A tryptophan in the long N-terminal loop was the landmark of this site on the target, a Tim44-like domain-containing protein from Burkholderiales. An 84-residue minibinder met that loop with its helices and laid its own N-terminal loop across the target's strands and helices. All structures were predicted, and every effect reported here rests on a computed assessment of the interface, not on measurement.

Target sequence: MSLNKAAPAPQAWGVPADFDTDAFLRHAKASFIRMQAAWDKGDVNDLREFTTPEVFAELKMQIQERGPNADYTDVVEIGAQLLGIETTATDYLASVQFSGQIRTAPNAPTEPLNEVWNMSKPLSGNGGWVLAGIQQIA

Starting binder: NRMRVEVKEEELSIPYIYFDLHNGLIALAGDLLKAGYSPRETAKIILEVIEEIAKRGPKFKQVAKRLGKEFEEVLKEVEEEENQ

Backbone model:
């Protein structure tokens, strides 16, 4: 890796050697689509199941402020990149950058999607990945 | 309309910080080369910037340790190329 040559992309942070990144990213993209649909419909049971309590509280407040009508999101194109995994005392914390194109009203033009989801999973037990935070990228 | 979660700097993930800083340092390296700095000078300046990044807090110190190793390898490669 030399400054005289094109710089390669950074390697993901802290990913264990035996981690199935491709399987994880397929699941993460499916989770993105499911969670967006649940939020659009105000399906609080789905949101609670797949979020931390702190994230759930914020999303529930947004749904209550929005009112009774469903919102609309069409995920036209979605890609996902694993930025890395932190290992804490109790959890894995995976950071996934989602990119792509979405449509926020029927027949509207697409607009860019670019955000990072922090997903957590307990180090032990059978618990799955849940949404622990979202970082919007300008 | 989008799902939103409030984010504070202390809540930024280490992998996000690493990718953001790595890309910023590569962009800085490109700017320095265009300005006429040699590859050796550029690598040394980048290493000095990484030392300042380490002072921003514990997550930044951890990231700076990895960035420092990466750019020390770049400097070594540049020095080997200049000695050929």
């Amino acid at each position: 890796m030399s400054l005289n040559k094109a710089a390669p992309a950074p390697q993901a942070w802290g990913v264990p050697a035996d981690f199935d990144t491709d399987a994880f990213l397929r699941h993460a993209k499916a989770s993105f689509i499911r969670m967006q649909a649940a939020w659009d419909k105000g399906d609080v049971n789905d949101l609670r199941e797949f979020t931390t309590p702190e994230v759930f509280a914020e999303l529930k407040m947004q749904i209550q402020e929005r009112g009774p009508n469903a919102d609309y999101t069409d995920v036209v194109e979605i890609g996902a990149q694993l930025l890395g995994i932190e290992t804490t005392a109790t959890d894995y914390l995976a950071s996934v950058q989602f990119s792509g194109q979405i449509r926020t009203a029927p027949n509207a033009p697409t607009e860019p999607l670019n955000e990072v989801w922090n997903m957590s999973k307990p180090l032990s037990g059978n618990g799955g990945w849940v949404l622990a935070g979202i970082q919007q990228i300008a | 309309n989008r799902m939103r979660v409030e984010v504070k700097e202390e809540e930024l993930s280490i992998p996000y910080i690493y990718f953001d800083l790595h890309n910023g340092l590569i962009a800085l390296a490109g700017d320095l080369l265009k300005a006429g700095y040699s590859p050796r000078e550029t690598a040394k300046i980048i290493l000095e910037v990484i030392e300042e990044i380490a002072k921003r807090g514990p997550k930044f110190k951890q990231v700076a340790k990895r960035l420092g190793k990466e750019f020390e390898e770049v400097l070594k490669e540049v020095e080997e190329e200049e000695n050929q």

Each round altered the template, the best binder so far, and substitutions were carried forward only where stated.

Round 1 paired p.Pro15Val with p.Phe19His in the binder's first helix. Pro15 had touched target Trp13, Leu83, Gly84 and Ser95, and Phe19 target Pro10 through Ala12 and Leu83. Predicted binding was reduced. Valine added target Ile85, while histidine hydrogen-bonded to the Leu83 backbone but left Gln11 and Ala12. Losing either proline's rigidity or phenylalanine's nonpolar surface could have been responsible.

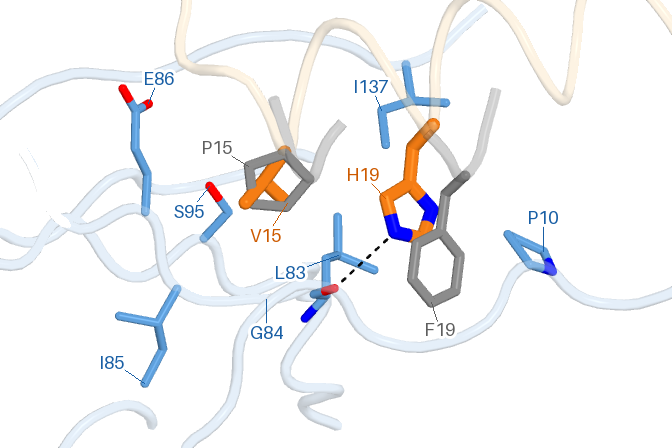
Substitutions p.Pro15Val and p.Phe19His near target Pro10, Leu83 and Ile85, with old side chains gray, new ones orange and target residues blue. Here and below, any dashes link polar atoms that lie close in one sampled model; some don't hold up in repeat predictions, and the text doesn't count them.

Round 2 made p.Tyr16His in the same helix, where tyrosine rested against target Ile137. Predicted affinity fell. Histidine instead met target Val116 and Gln135, hydrogen-bonding to the latter, which suggested that a polar bond could not replace the larger ring.

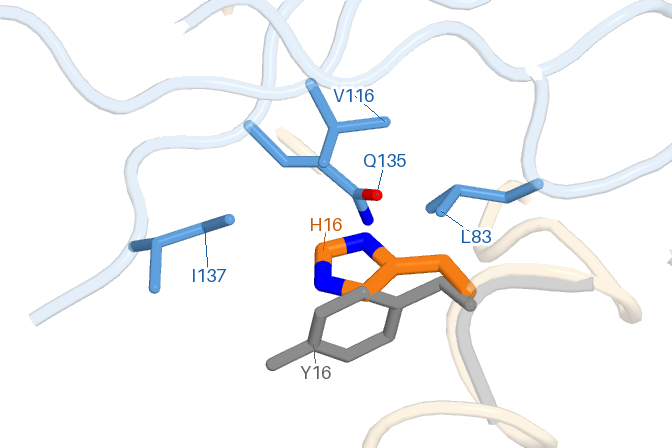
Substitution p.Tyr16His beside target Val116, Gln135 and Ile137.

In round 3, p.Leu12Trp enlarged a loop residue lying against target Gln135. Predicted binding was unchanged. Tryptophan found only the same partner, so its extra surface probably went unused.

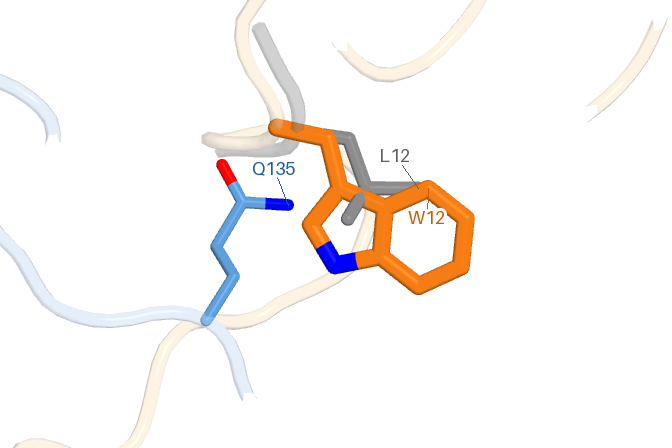
Substitution p.Leu12Trp beside target Gln135.

Round 4 tried p.Asn1Ser at the binder's tip, which touched target Asp71. Computed binding held steady. Serine hydrogen-bonded to that aspartate, one small polar residue apparently serving as well as another.

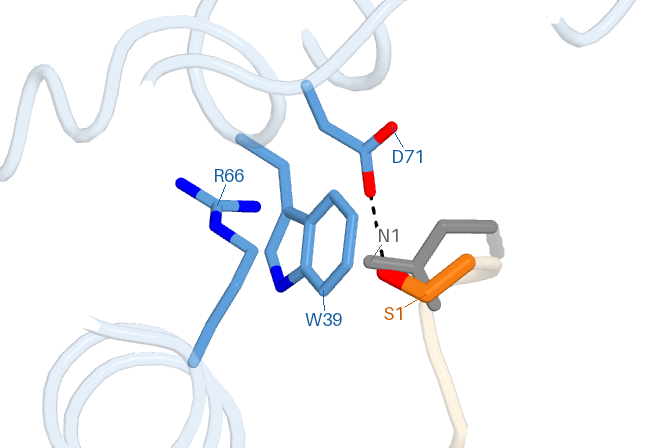
Substitution p.Asn1Ser with target Trp39, Arg66 and Asp71.

Round 5 combined p.Val7Ile, in the loop against target Gln135, with p.Tyr16Trp, against target Ile137. The pair matched the template in silico. Isoleucine kept its partner, and tryptophan spread over target Val116, Gln135 and Ile137, consistent with room for a large aromatic ring.

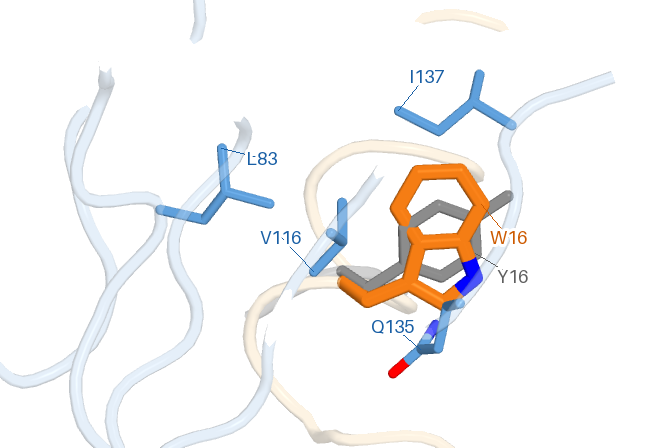
Substitution p.Tyr16Trp among target Val116, Gln135 and Ile137.

In round 6, p.Arg4Ser shortened a loop residue that made a backbone hydrogen bond with target Gln62. Predicted affinity stayed level. The bond survived, presumably because it did not need the long side chain.

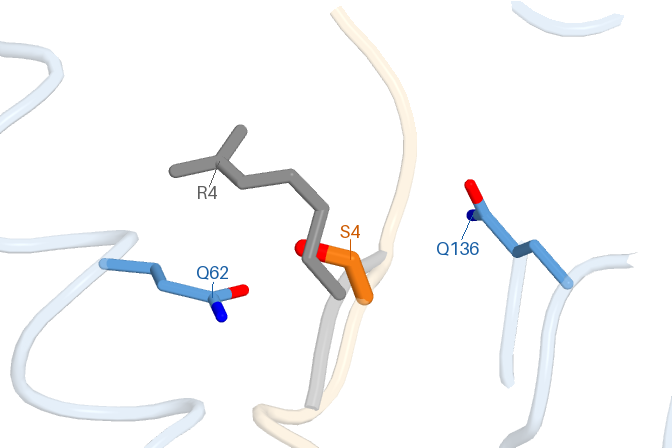
Substitution p.Arg4Ser near target Gln62 and Gln136.

Round 7 joined p.Phe19Asn to p.Arg66Trp. Phe19 had bridged the target's N-terminal loop and Leu83, while Arg66, in the third helix, touched target Trp13 and bonded to the Gln11 backbone. Computed binding went down. Asparagine retained only target Leu83 and the new tryptophan only Trp13, so a looser hold on the target's loop, from either substitution, was a plausible cause.

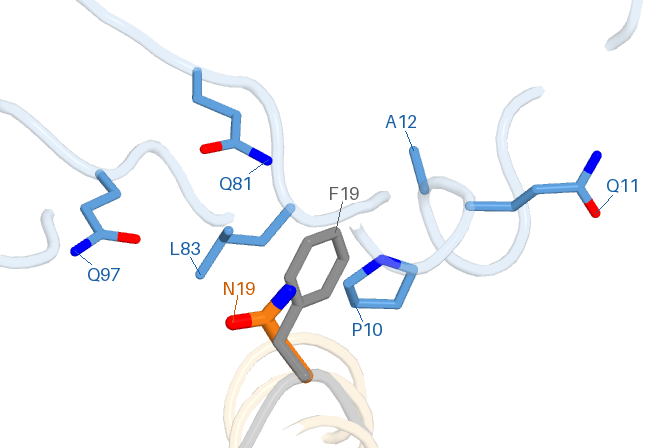
Substitution p.Phe19Asn with target Pro10, Gln11, Ala12 and Leu83.

Round 8 introduced p.Ile26Trp in the first helix, where isoleucine reached only target Ala7. The variant outperformed the template in silico and replaced it. Tryptophan spanned target Leu3, Ala7 and Pro8, and binder His22 also met Pro8. The broad ring likely gave this nonpolar stretch of loop more surface to settle on.

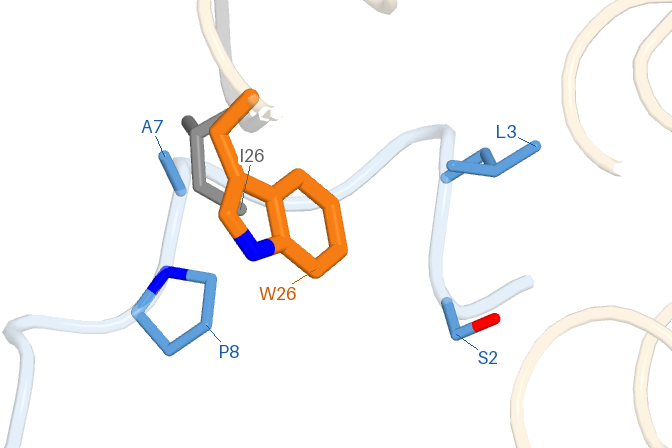
Substitution p.Ile26Trp beside target Leu3, Ala7 and Pro8.

Round 9 brought p.Glu6Arg and p.Leu12Ala to the binder's loop, where glutamate grazed target Glu58 and leucine leaned on Gln135. Predicted binding was unchanged. Arg6 took over the backbone bond with target Gln62 from binder Arg4, and alanine nearly lost contact. The loop seemed able to trade one set of contacts for another.

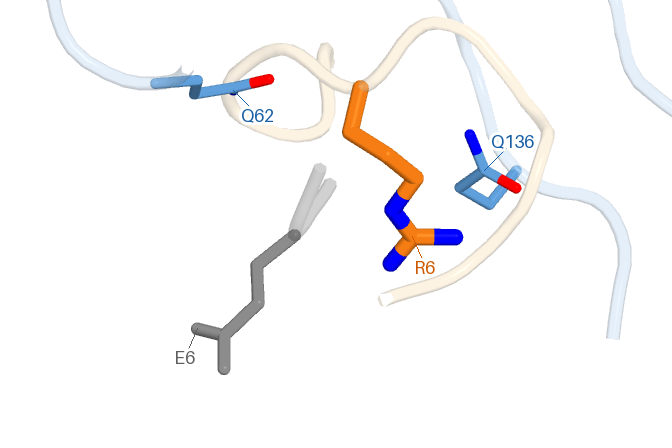
Substitution p.Glu6Arg near target Gln62 and Gln136, with the old binder overlaid on the new pose.

Round 10 placed p.Ser13Pro just before the first helix, where serine hydrogen-bonded to target Ser95. Predicted affinity rose, and this became the template. Proline lay against target Asn118, while binder Pro15 exchanged target Ser95 for Ile85 and Glu86. Proline restricts the backbone and may have steadied the entry into the helix.

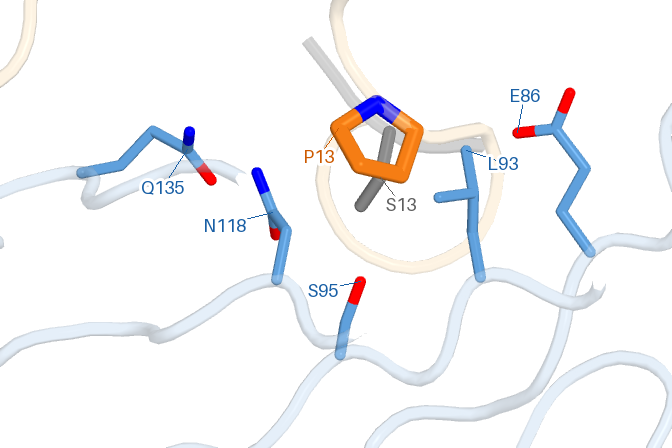
Substitution p.Ser13Pro among target Leu93, Ser95 and Asn118.

Round 11 coupled p.Pro13Ser, at the contact with target Asn118, and p.Phe19Tyr, at a ring now touching target Leu83, Gln97 and Ile137. The pair underperformed in silico. Serine regained its bond to target Ser95, and tyrosine touched Pro10 and Leu83 and bonded to Gln97. Removing the proline could have explained the drop alone, leaving tyrosine's effect uncertain.

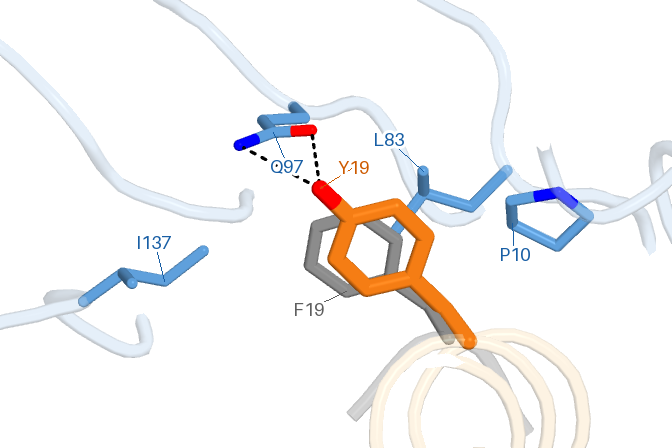
Substitution p.Phe19Tyr with target Pro10, Leu83 and Gln97.

In round 12, p.Ile14Asn altered the start of the first helix, which contacted target Trp13 and Glu86 and made a backbone bond with the latter. Predicted binding was reduced. Asparagine kept all of these contacts, so they did not explain the result. A polar amide may simply have suited the target's tryptophan less well.

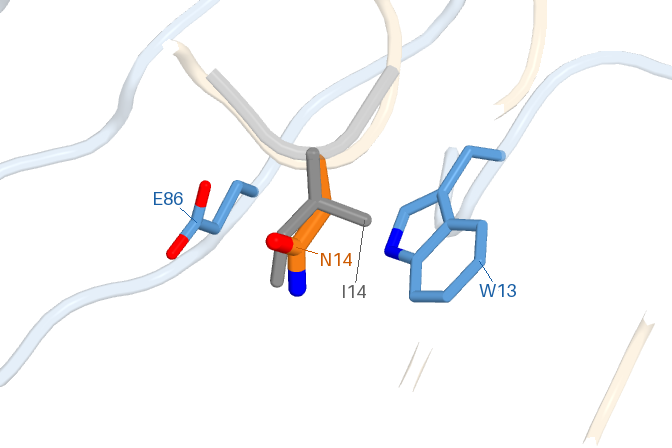
Substitution p.Ile14Asn beside target Trp13 and Glu86.

Round 13 tested p.Lys59Arg at the third helix's salt bridge with target Glu86. Computed binding stayed about the same. Arginine preserved the bridge and added some packing, suggesting that either positive side chain would serve.

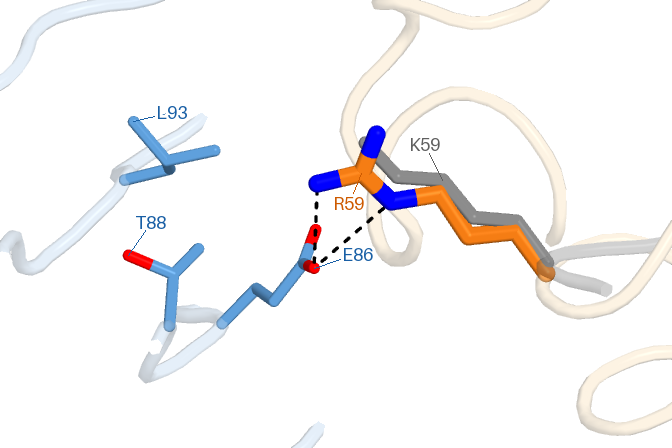
Substitution p.Lys59Arg near target Glu86, Thr88 and Leu93.

Round 14 made two loop substitutions, p.Arg2Glu and p.Val7Leu. Arg2 had bonded to target Gln36, touched Ile102 and formed a salt bridge with Glu115, whereas Val7 only skimmed target Gly133 through Gln135. Predicted binding improved, and both entered the template. Glutamate made little contact, but leucine nestled against target Asn118 and Gly133 with a backbone bond to Gln135. Binder Met3 also gained target Ile134, and binder Val5 gained Leu59. Closer seating of the loop may have outweighed the lost salt bridge, though neither substitution was tested alone.

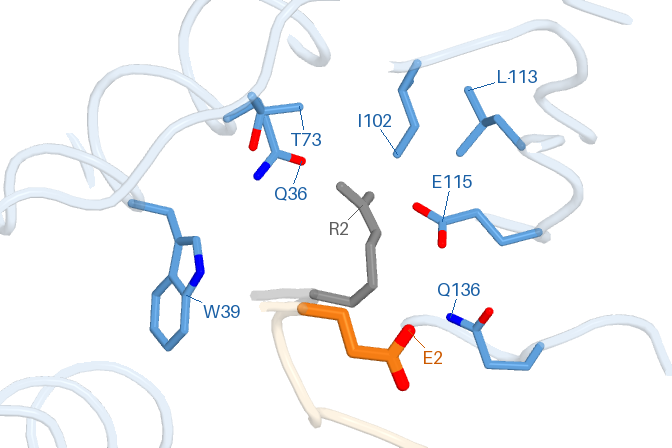
Substitution p.Arg2Glu with target Gln36, Trp39, Ile102 and Glu115.

In round 15, p.Glu2Asp shortened a residue that only brushed target Trp39, Gln62 and Gln136. Predicted affinity held level. Aspartate was similarly detached, so length probably mattered little there.

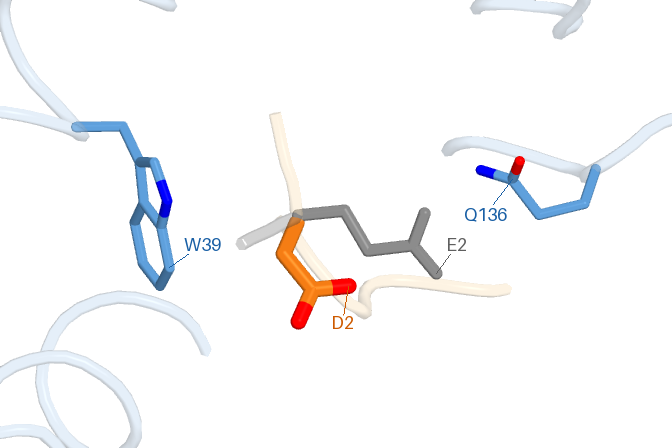
Substitution p.Glu2Asp near target Trp39 and Gln136.

Round 16 combined p.Asn1Thr and p.Tyr16Ile. Asn1 had touched target Asp71 and made a backbone bond with Trp39, while Tyr16 now covered target Val116 and Gln135. Computed binding went down. Threonine moved to target Gln36, Glu115 and Ile134, and isoleucine kept only Val116. A need for a large ring at binder position 16 would fit the earlier variants, but the displaced tip could also have contributed.

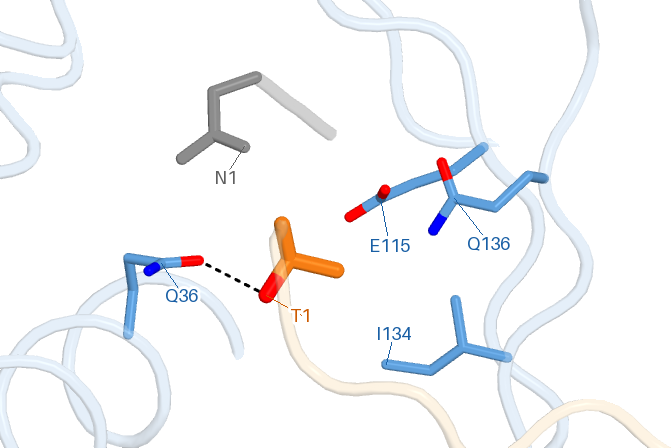
Substitution p.Asn1Thr near target Gln36, Glu115 and Ile134, with the old binder overlaid on the new pose.

Round 17 applied p.Asn1Ser to the newer template, where asparagine engaged target Trp39 and Asp71. Predicted binding was unchanged. Serine left the tryptophan and again hydrogen-bonded to the aspartate, apparently an even exchange.

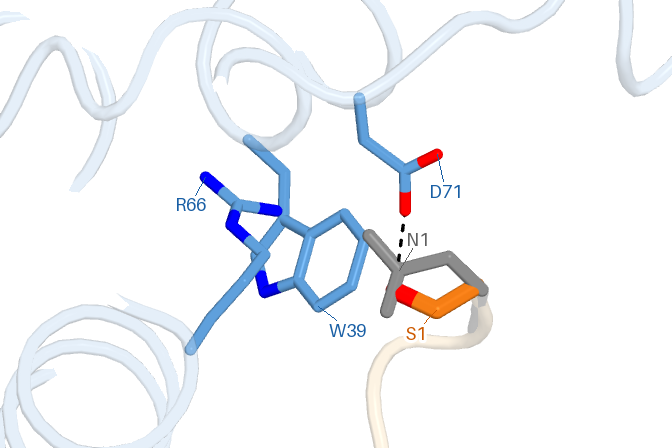
Substitution p.Asn1Ser beside target Trp39, Arg66 and Asp71.

Round 18 paired p.Leu7Thr with p.Val63Trp. Leu7 had sat against target Asn118 and Gly133, and Val63, in the third helix, against target Trp13. Predicted affinity fell sharply. Threonine kept the backbone bond with target Gln135 but swapped its packing for a hydrogen bond to Asn118, while the new tryptophan still met Trp13. Lost nonpolar contact, crowding at the target's tryptophan, or both could have been to blame.

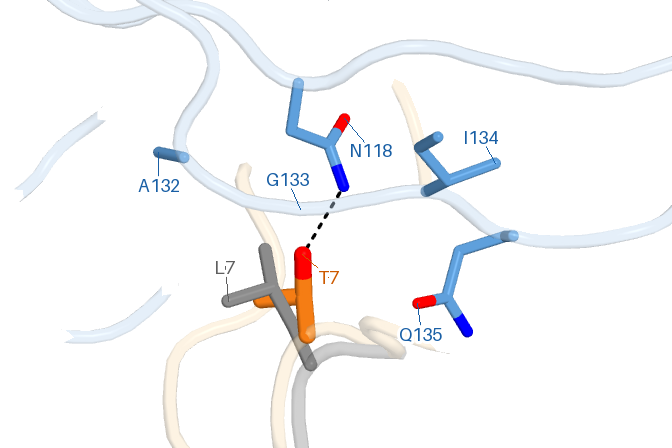
Substitution p.Leu7Thr among target Asn118, Gly133 and Gln135.

In round 19, p.Val5Ala trimmed a loop residue touching target Val55, Glu58, Leu59, Gly133 and Ile134. The variant performed like the template in silico. Alanine retained target Val55 and Ile134, including a bond between the two backbones at Ile134, which perhaps mattered more than side-chain bulk.

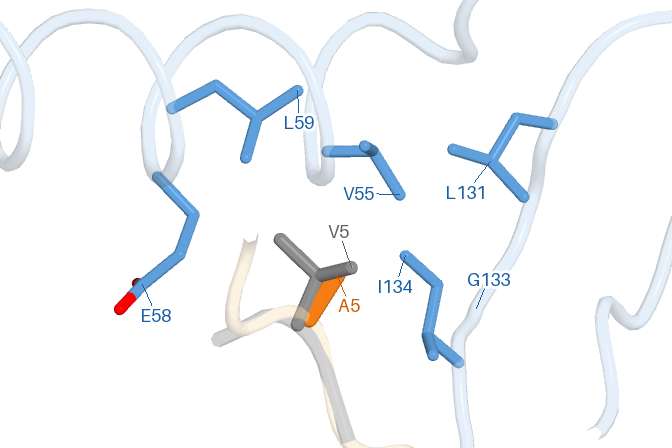
Substitution p.Val5Ala with target Val55, Leu59 and Ile134.

The best design overall was the template from round 14, carrying p.Arg2Glu, p.Val7Leu, p.Ser13Pro and p.Ile26Trp. It far outperformed the starting binder in silico, and its interface was predicted with confidence.

Final binder: NEMRVELKEEELPIPYIYFDLHNGLWALAGDLLKAGYSPRETAKIILEVIEEIAKRGPKFKQVAKRLGKEFEEVLKEVEEEENQ

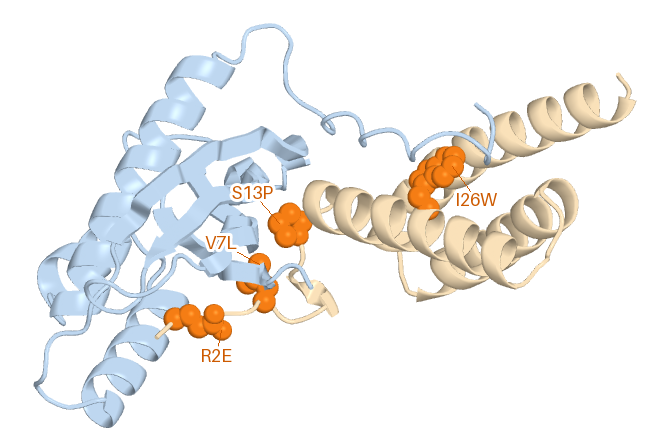
The final complex, with the target pale blue, the binder pale orange and side chains that differ from the start as orange spheres.

The predictions favored a binder that held both the target's N-terminal loop and its strands with nonpolar side chains. That meant tryptophan at binder position 26 over target Leu3, Ala7 and Pro8, proline at 13 against target Leu93 and Asn118, isoleucine at 14 beside target Trp13, and a large aromatic at 16 over target Val116 and Gln135. On paired evidence only, they also favored leucine at binder position 7, proline at 15, phenylalanine at 19 and a compact residue at 63. Binder Met3, lodged among target Trp39, Leu59, Trp117 and Ile134, was never varied.

Binder positions 4, 5 and 12 tolerated size changes, 1 accepted serine, 2 either acidic residue and 59 lysine or arginine. The predictions argued against polar replacements at binder positions 14 and 16 and, less certainly, at 7 and 19, even where a new hydrogen bond formed. They also gave reason for caution about tryptophan at 63 or 66, next to the target's own Trp13.